The target was a DUF1491 domain-containing protein from Rhodospirillales, possibly a single domain of it: MTEPKLKAKLFVHAAIRRCSAQAIPVVVAKRGDEDAGTILVRVYRGGGLYDIWSQARDAKGTLGWLKASGAEPVPEDRAESYVTRARDVDWDLWVLDVDSLDGTVPFIDHVIPANL

The starting binder was an antibody Fv: VH: QVQLVQSGAEVKKPGSSVKVSCKASGYTFTDHTISWVRQAPGQGLEYLGYIIIKNGETNYNEKFKGRVTITADKSTSTAYMELSSLRSEDTAVYYCARTPRDEETKNQEDVWGQGTMVTVSS VL: DVVMTQSPLSLPVTLGQPASISCRSSQSIGQMNPITTLNWFQQRPGQSPRRLIYKISKRDSGVPDRFSGSGSGTDFTLKISRVEAEDVGVYYCMQQTPWSWTFGQGTKLEIK

Structure prediction before any mutation:
């Protein structure tokens, strides 16, 4: 059974409030479709390195997050290239930029294991 | 208005290289990605790879890694695809293509070049 | 390694009749990359490919409403409600990810 998804705009606003409550900087780098837009999160880890998270569903249909950048943070050019190509696939997606040196993102709860 | 115009047909010998150009006009070249696709005679479409014009990042189909190089020249709004160590099975029409990126242009169709025939023969 | 399999590979159709083309992915859309979609292309004889459908079911600008796309998971369908002479050509499905495009083998549509 597939878990219901909040409207994307509502989720983004709640995510911003959760980050603000913990003094974690966040900005909307790109607005997407207010209802059904997939959310992509670019997390600055310091030292010019980034994590990329994509909103996804696991095999049971549970909403969660897949780390599209892989196990290790990636350089800025690679992160930007992934975001660029993701927008080519789905220009309705949202992009959030989060500054979090330790990688903590308050709204990234259910982590889906990477295929590799 | 938006156009991708490719260089002319080429006849090449096995073992050589070919470099096909793709001149863009009618849009901001650096805002988009250019992808390359080929089609052997009577066959289907086969993806080669892409270049993100803004930062020069490329990614290639694994089948062609080591033989394909995709580049761009921002000053002339031109993308290039070079295929080395040519074989007869590389005989194909080579296409460049651009995909829409902007939400304001989400109903725009992608734009394809007219194709460049590359014939590899002894 | 995703494989896109189309059926039928050859589709003779009487003018004015419906046509249906299937595309099956070897892996569920989104299984290896959550940002994944499926597109449909038309290639008329002697022409470059043209995208007809993007994001599974959305028609590109200028595409007649007799074309429709549907599907999910591993199974996708392009339908033409009433085939016209101008629809002759080869139709390709294509899975799109941030890293690559993967085309099906193509379906050649012909008028009987």
């Amino acid at each position: 059974m597939t878990e219901p998804k909040l409207k994307a705009k509502l989720f983004v606003h709640a995510a911003i409030r959760r980050c603000s409550a913990q003094a974690i900087p966040v900005v909307v780098a790109k607005r997407g479709d207010e209802d059904a837009g997939t959310i992509l999160v670019r997390v600055y880890r310091g030292g010019g390195l980034y994590d990329i998270w994509s909103q996804a569903r696991d095999a049971k249909g549970t909403l969660g997050w897949l780390k599209a950048s892989g196990a290790e943070p990636v350089p800025e050019d690679r992160a930007e290239s992934y975001v660029t190509r993701a927008r080519d696939v789905d220009w309705d997606l949202w992009v959030l930029d989060v500054d979090s040196l330790d990688g903590t993102v308050p709204f990234i709860d259910h982590v889906i294991p990477a295929n590799l | 208005q938006v156009q991708l115009v490719q260089s002319g047909a080429e006849v090449k010998k096995p073992g050589s290289s070919v470099k096909v150009s793709c001149k863009a006009s009618g849009y901001t070249f650096t805002d988009h990605t250019i992808s390359w696709v080929r089609q052997a005679p009577g066959q289907g479409l086969e993806y080669l790879g892409y270049i993100i014009i803004k930062n020069g990042e490329t990614n290639y189909n694994e089948k062609f890694k080591g033989r394909v190089t995709i580049t761009a020249d921002k000053s002339t709004s031109t993308a290039y695809m070079e295929l080395s160590s040519l074989r007869s099975e590389d005989t194909a029409v080579y296409y460049c293509a651009r995909t829409p990126r902007d939400e304001e242009t989400k109903n725009q169709e992608d734009v394809w070049g007219q194709g460049t025939m590359v014939t590899v023969s002894s | 390694d995703v494989v896109m399999t189309q059926s039928p590979l050859s589709l003779p159709v009487t003018l004015g009749q419906p046509a249906s083309i299937s595309c099956r992915s070897s892996q569920s859309i989104g299984q290896m990359n959550p940002i994944t979609t499926l597109n449909w292309f038309q290639q008329r004889p002697g022409q470059s490919p043209r995208r007809l459908i993007y994001k599974i079911s959305k028609r590109d600008s200028g595409v007649p409403d007799r074309f429709s796309g549907s599907g999910s998971g591993t199974d996708f369908t392009l339908k033409i409600s009433r085939v016209e002479a101008e629809d002759v050509g080869v139709y390709y499905c294509m899975q799109q990810t941030p890293w690559s495009w993967t085309f099906g083998q193509g379906t050649k549509l012909e008028i009987k």

The site centered on a target helix carrying Ser81, Tyr82, Arg85, Ala86 and Val89, and the loop after it, with Asp90, Trp91 and Asp92. Nearby strands contributed Leu40, Ser54, Ala56 and Leu66. Binder residues are marked heavy or light, and all others are the target's. Numbering is sequential along each chain, with no antibody scheme. Every structure and effect on binding here was a computed prediction, and none was measured.

## Round 1: heavy 33, light 36

With the starting design as the baseline, heavy T33R was paired with light T36R. Heavy Thr33 had rested against Arg85, and light Thr36 had grazed Val89.

With both swaps in the sequence, predicted affinity was far lower, and the baseline stayed. No reliable binding pose emerged. An arginine beside Arg85 may have been repelled or crowded, though either swap could have been responsible.

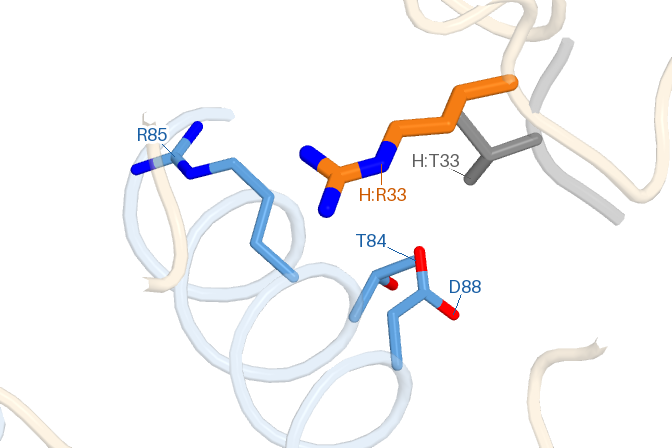
Heavy T33R, with the old side chain in gray, the new one in orange, and target Thr84, Arg85 and Asp88 in blue. Here and below, any dashes link polar atoms that lie close in one sampled model; the discussion ignores those that don't recur across predictions.

## Round 2: heavy 50, light 100

The swaps were heavy Y50L and light S100Y. Heavy Tyr50 had packed against Arg85, which light Ser100 only brushed.

Once they were introduced, the modelled interaction weakened, and neither was kept. Heavy Leu50 scarcely reached Arg85, light Tyr100 found no stable partner, and heavy Thr33 lost its own contact with Arg85. A flat aromatic ring may support an arginine better than the shorter, branched leucine does.

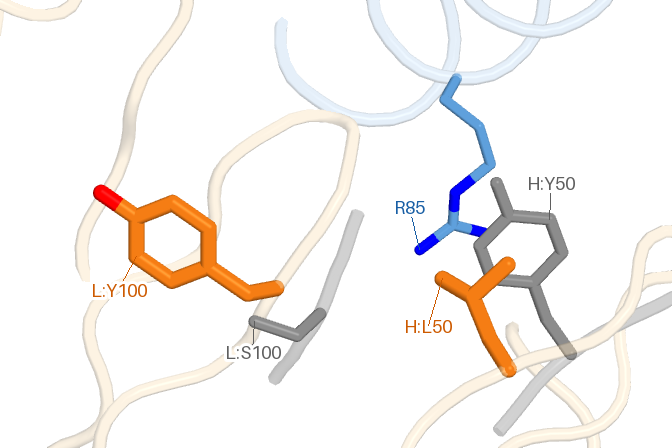
Heavy Y50L and light S100Y with target Arg85.

## Round 3: heavy 101 and 106

Heavy R101Y and K106G both fell in CDR-H3. Heavy Arg101 had sat near the similarly charged Arg87, while heavy Lys106 lay against Trp91 and formed a salt bridge with Asp92.

When the pair was tried, binding held roughly steady, per the model, and the baseline was unchanged. Heavy Tyr101 packed against Trp91, while heavy Gly106 made no lasting contact. Trading a repulsion for aromatic packing may have offset the lost lysine contacts.

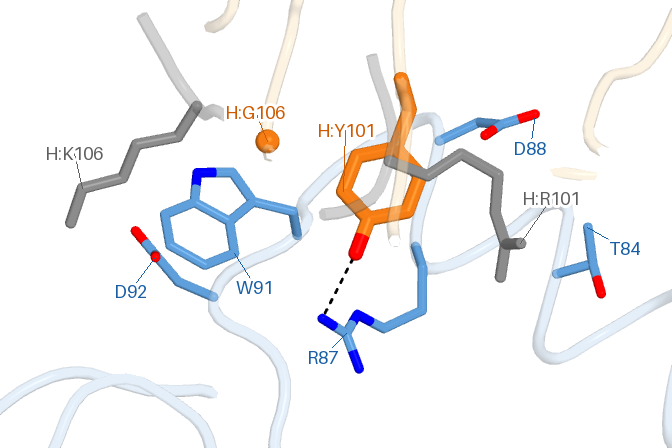
Heavy R101Y and K106G with target Arg87, Trp91 and Asp92.

## Round 4: heavy 52, light 35

Heavy I52P came with light I35V. Heavy Ile52 had touched Ser81 and Arg85, and light Ile35 had nestled among Leu40, Ala86, Val89 and Leu93.

On this prediction, the swaps made binding weaker, so they were dropped. Heavy Pro52 had no consistent contact, and light Val35 no longer reached Leu40. Light Trp99 gained Arg85, but heavy Thr33 lost it, and light Pro34 lost Ala56. The smaller side chains probably left the interface less well filled.

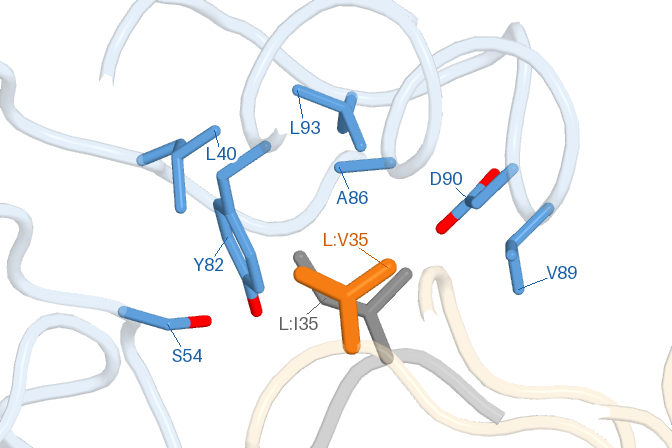
Light I35V among target Leu40, Ala86, Val89 and Leu93.

## Round 5: light 98 and 99

Light P98W and W99Y changed neighbors in CDR-L3. Light Pro98 had fitted against Tyr82, Arg85 and Ala86, with a backbone hydrogen bond to Arg85. Light Trp99 had leaned on Tyr82.

With these in the sequence, computed affinity was much lower, and the baseline stood. The binder could not be placed with confidence. Replacing a compact, rigid proline with tryptophan may have spoiled the fit against the helix, although that swap was not tested alone.

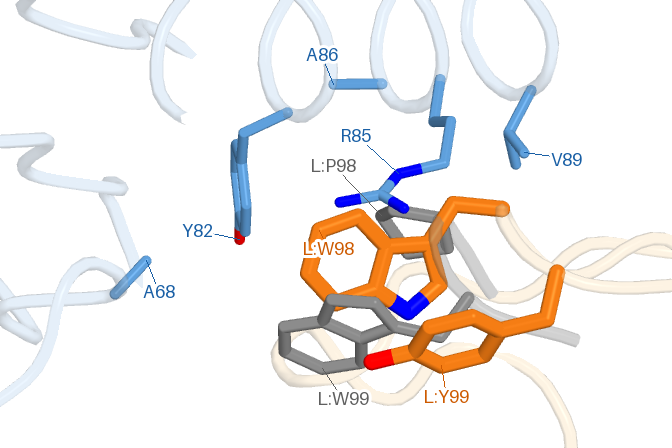
Light P98W and W99Y with target Tyr82, Arg85, Ala86 and Val89.

## Round 6: light 33 and 98

Light N33M was combined with light P98K. Light Asn33 had made no regular contact, whereas light Pro98 sat against the helix at Tyr82, Arg85 and Ala86.

Once both were introduced, the predicted interaction weakened sharply, and they were discarded. Again there was no trustworthy pose. Lysine would bring positive charge near Arg85, but the feature shared with round 5 was the missing proline, which suggested that its shape mattered.

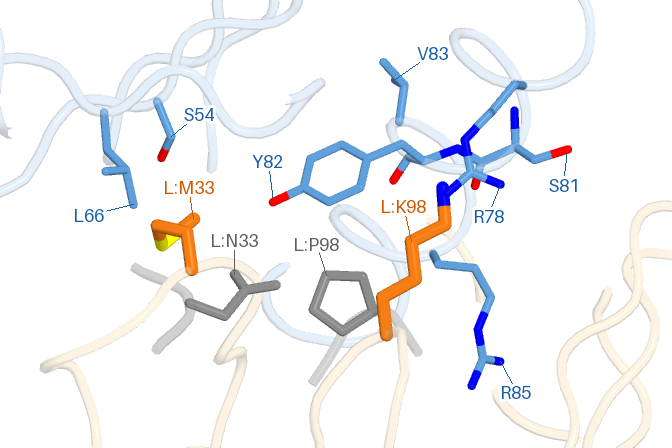
Light P98K and N33M, laid onto the earlier design's pose, with target Ser54, Leu66, Tyr82 and Arg85.

## Round 7: light 37 and 54

The swaps were light T37I in CDR-L1 and light Y54I in the framework. Light Thr37 had contacted Val89, and light Tyr54 had contacted Trp91.

When they were tried, binding dropped, per the model, and the baseline remained. Each isoleucine kept its predecessor's partner, so the contacts did not explain the loss. One possibility is that Trp91 was better matched by another aromatic ring.

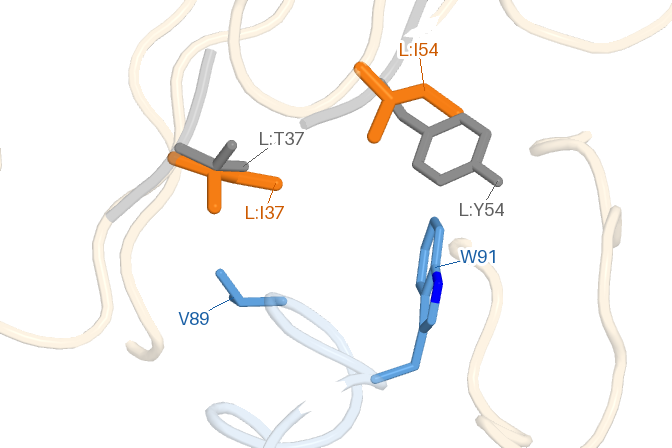
Light T37I and Y54I with target Val89 and Trp91.

## Round 8: heavy 57, light 58

Heavy E57L accompanied light K58D. Heavy Glu57 had touched Ser81 while lying near Asp77, another negative charge. Light Lys58 had no persistent contact with the target.

On this prediction, the pair made binding far weaker, and it was not carried forward. No dependable pose was available to show why. Removing the apparent repulsion was not enough in this pairing: leucine may have suited the polar patch poorly, or the light-chain charge reversal may have acted indirectly.

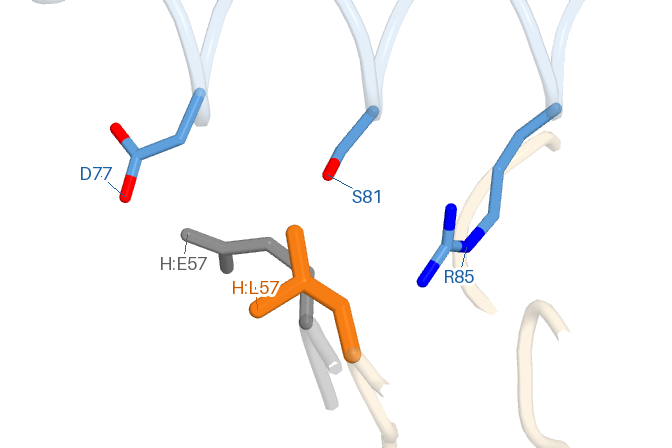
Heavy E57L with target Asp77, Ser81 and Arg85.

## Round 9: heavy 33, light 33

This round made heavy T33S and light N33G. Heavy Thr33 had lain against Arg85, and light Asn33 had lacked a steady partner.

With both in place, expected affinity was lower, leaving the baseline as it was. Heavy Ser33 lost hold of the target, light Gly33 just skimmed Leu66, and light Pro34 lost Ala56. Threonine's methyl group may have supported the Arg85 packing, and glycine may have loosened CDR-L1.

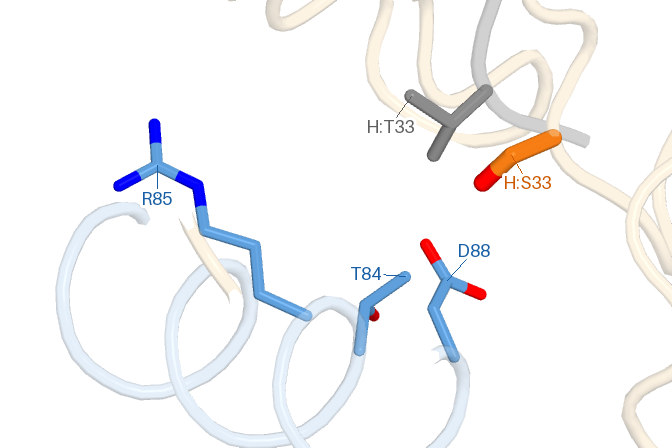
Heavy T33S with target Thr84, Arg85 and Asp88.

## Round 10: heavy 106, light 35

Heavy K106F was paired with light I35M. Heavy Lys106 had engaged Trp91 and Asp92, and light Ile35 had covered the hydrophobic patch of Leu40, Ala86, Val89 and Leu93.

Once these were introduced, the computed interaction weakened, and both were set aside. Heavy Phe106 made no stable contact, light Met35 kept only Ala86 and Leu93, and light Pro34 lost Ser54. New packing of heavy Pro100 against Trp91 and light Met32 against Ala59 did not compensate. The lost salt bridge and methionine's looser fit were both plausible causes.

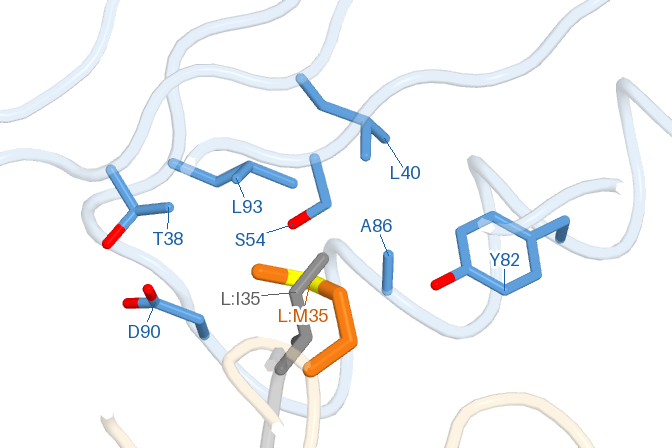
Light I35M with target Leu40, Ser54, Ala86 and Leu93.

## Round 11: heavy 100, light 31

The swaps were heavy P100G and light Q31V. Heavy Pro100 had only brushed Asp88, and light Gln31 had made no lasting contact.

When they were tried, binding rose, per the model, and this design became the baseline. Heavy Gly100 had no steady partner, and light Val31 lightly touched Arg57, Asp58 and Ala59. Elsewhere, heavy Arg101 now packed against Trp91, and light Lys55 against Asp90. Since the new residues touched so little, the benefit was probably indirect, with glycine freeing CDR-H3, valine repositioning CDR-L1, or both.

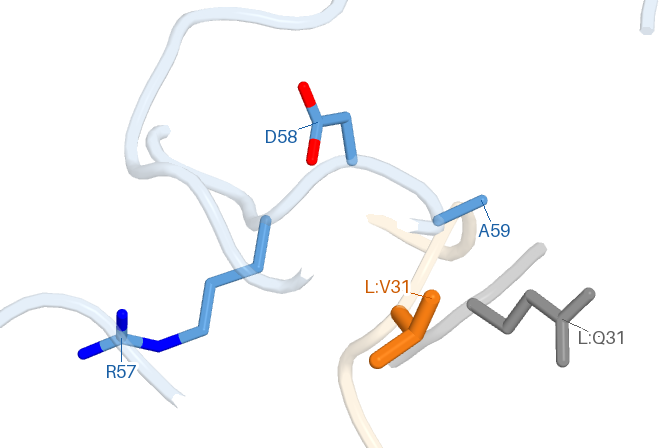
Light Q31V with target Arg57, Asp58 and Ala59, the old binder laid onto the new pose.

## Round 12: heavy 57 and 101

Heavy E57D was combined with heavy R101Y. In the new baseline, heavy Glu57 had only skimmed Asp77 and Ser81, and heavy Arg101 had rested on Trp91.

On this prediction, the swaps made binding stronger, and both joined the baseline. Heavy Asp57 packed against Ser81 and hydrogen-bonded to it. Heavy Tyr101 kept the Trp91 contact, and heavy Gln108 now reached that ring too. The shorter acid seemed better placed for the serine, and tyrosine offered Trp91 an aromatic face, but their contributions could not be separated.

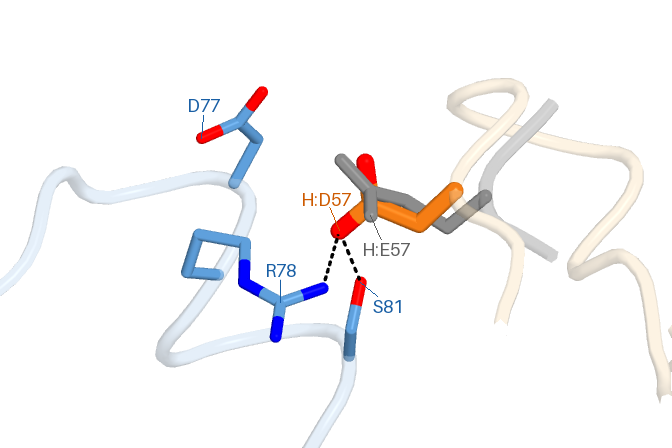
Heavy E57D with target Asp77, Arg78 and Ser81.

## Round 13: heavy 52 and 108

Heavy I52V came with heavy Q108F. Heavy Ile52 had spanned Ser81, Thr84 and Arg85, and heavy Gln108 had touched Trp91.

With both in the sequence, predicted affinity was about the same, so the baseline was retained. Heavy Val52 kept Ser81 and Arg85 but not Thr84, and heavy Phe108 stayed on Trp91. Heavy Asn55 gained Asp77, light Pro34 gained Ala56 and light Trp99 gained Arg78, while light Pro98 lost Val89. The main packing survived, which probably explained why the pair was tolerated.

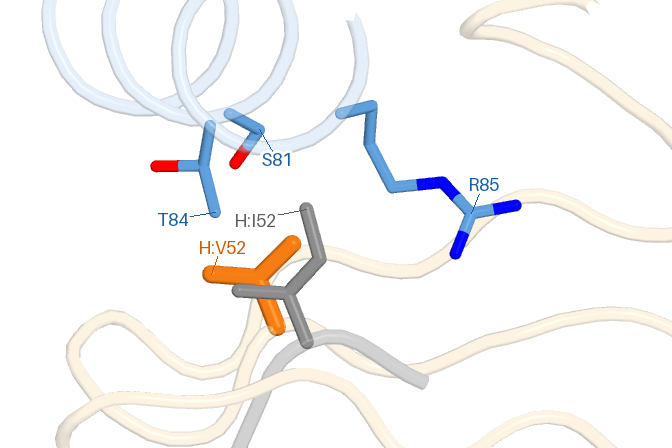
Heavy I52V with target Ser81, Thr84 and Arg85.

## Round 14: light 32 and 99

The swaps were light M32G and W99E. Light Met32 had formed a backbone-to-backbone hydrogen bond with Arg57 and lain against Asp58, Ala59 and Ile112. Light Trp99 had packed against Tyr82.

Once they were introduced, the modelled interaction weakened, and neither was kept. Light Gly32 held no steady contact, and light Glu99 merely grazed Arg85, although light Gln96 gained a hydrogen bond to the backbone of Asp88. The likely cost was the packing lost with these large nonpolar side chains, along with the bond to Arg57.

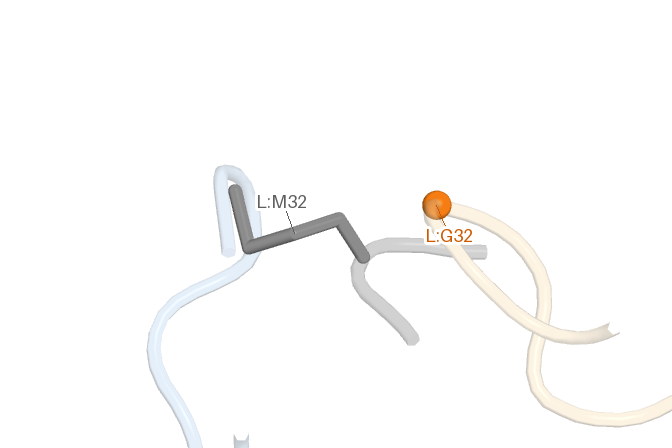
Light M32G, with the old binder laid onto the new pose.

## The resulting design

The best design was the baseline from round 12, carrying heavy E57D, P100G and R101Y and light Q31V. It was predicted to bind better than the start, with moderate confidence in its interface.

Final sequence: VH: QVQLVQSGAEVKKPGSSVKVSCKASGYTFTDHTISWVRQAPGQGLEYLGYIIIKNGDTNYNEKFKGRVTITADKSTSTAYMELSSLRSEDTAVYYCARTGYDEETKNQEDVWGQGTMVTVSS VL: DVVMTQSPLSLPVTLGQPASISCRSSQSIGVMNPITTLNWFQQRPGQSPRRLIYKISKRDSGVPDRFSGSGSGTDFTLKISRVEAEDVGVYYCMQQTPWSWTFGQGTKLEIK

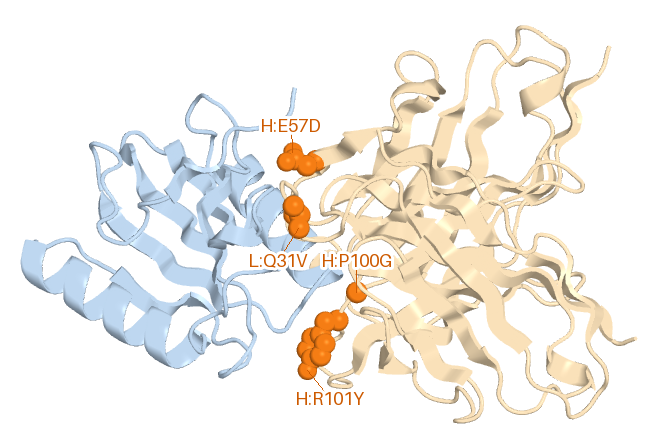
The whole final complex, with the target in pale blue, the binder in pale orange and the side chains that differ from the start as orange spheres.

## What the target wanted

Swaps always came in pairs, so preferences at single positions remained inferences. Along the helix, the predictions favored compact light Pro98 against Tyr82, Arg85, Ala86 and Val89, with aromatic light Trp99 on Tyr82. Arg85 was best served by uncharged packing from heavy Thr33, heavy Tyr50 and a branched isoleucine or valine at heavy 52. Ser81 suited short hydrogen-bonding partners, heavy Asn55 and Asp57. Light Ile35, Thr37 and Gln96 covered Val89.

At the following loop, the predictions favored aromatic light Tyr54 and heavy Tyr101 around Trp91, with glutamine or phenylalanine at heavy 108. Opposite charges paired nearby, light Lys55 with Asp90 and Asp92, and heavy Glu103 with Arg87. In CDR-L1, light Gly30 and Met32 bonded backbone to backbone with Arg57, and the long methionine added packing. Heavy Gly100 and light Val31 were favored together despite little direct contact.

The predictions most strongly disfavored designs that replaced light Pro98, put arginines at heavy 33 and light 36, or combined leucine at heavy 57 with aspartate at light 58. They also went against those that stripped packing from Arg85, reshaped light Ile35, or gave up light Met32, Tyr54 or Trp99.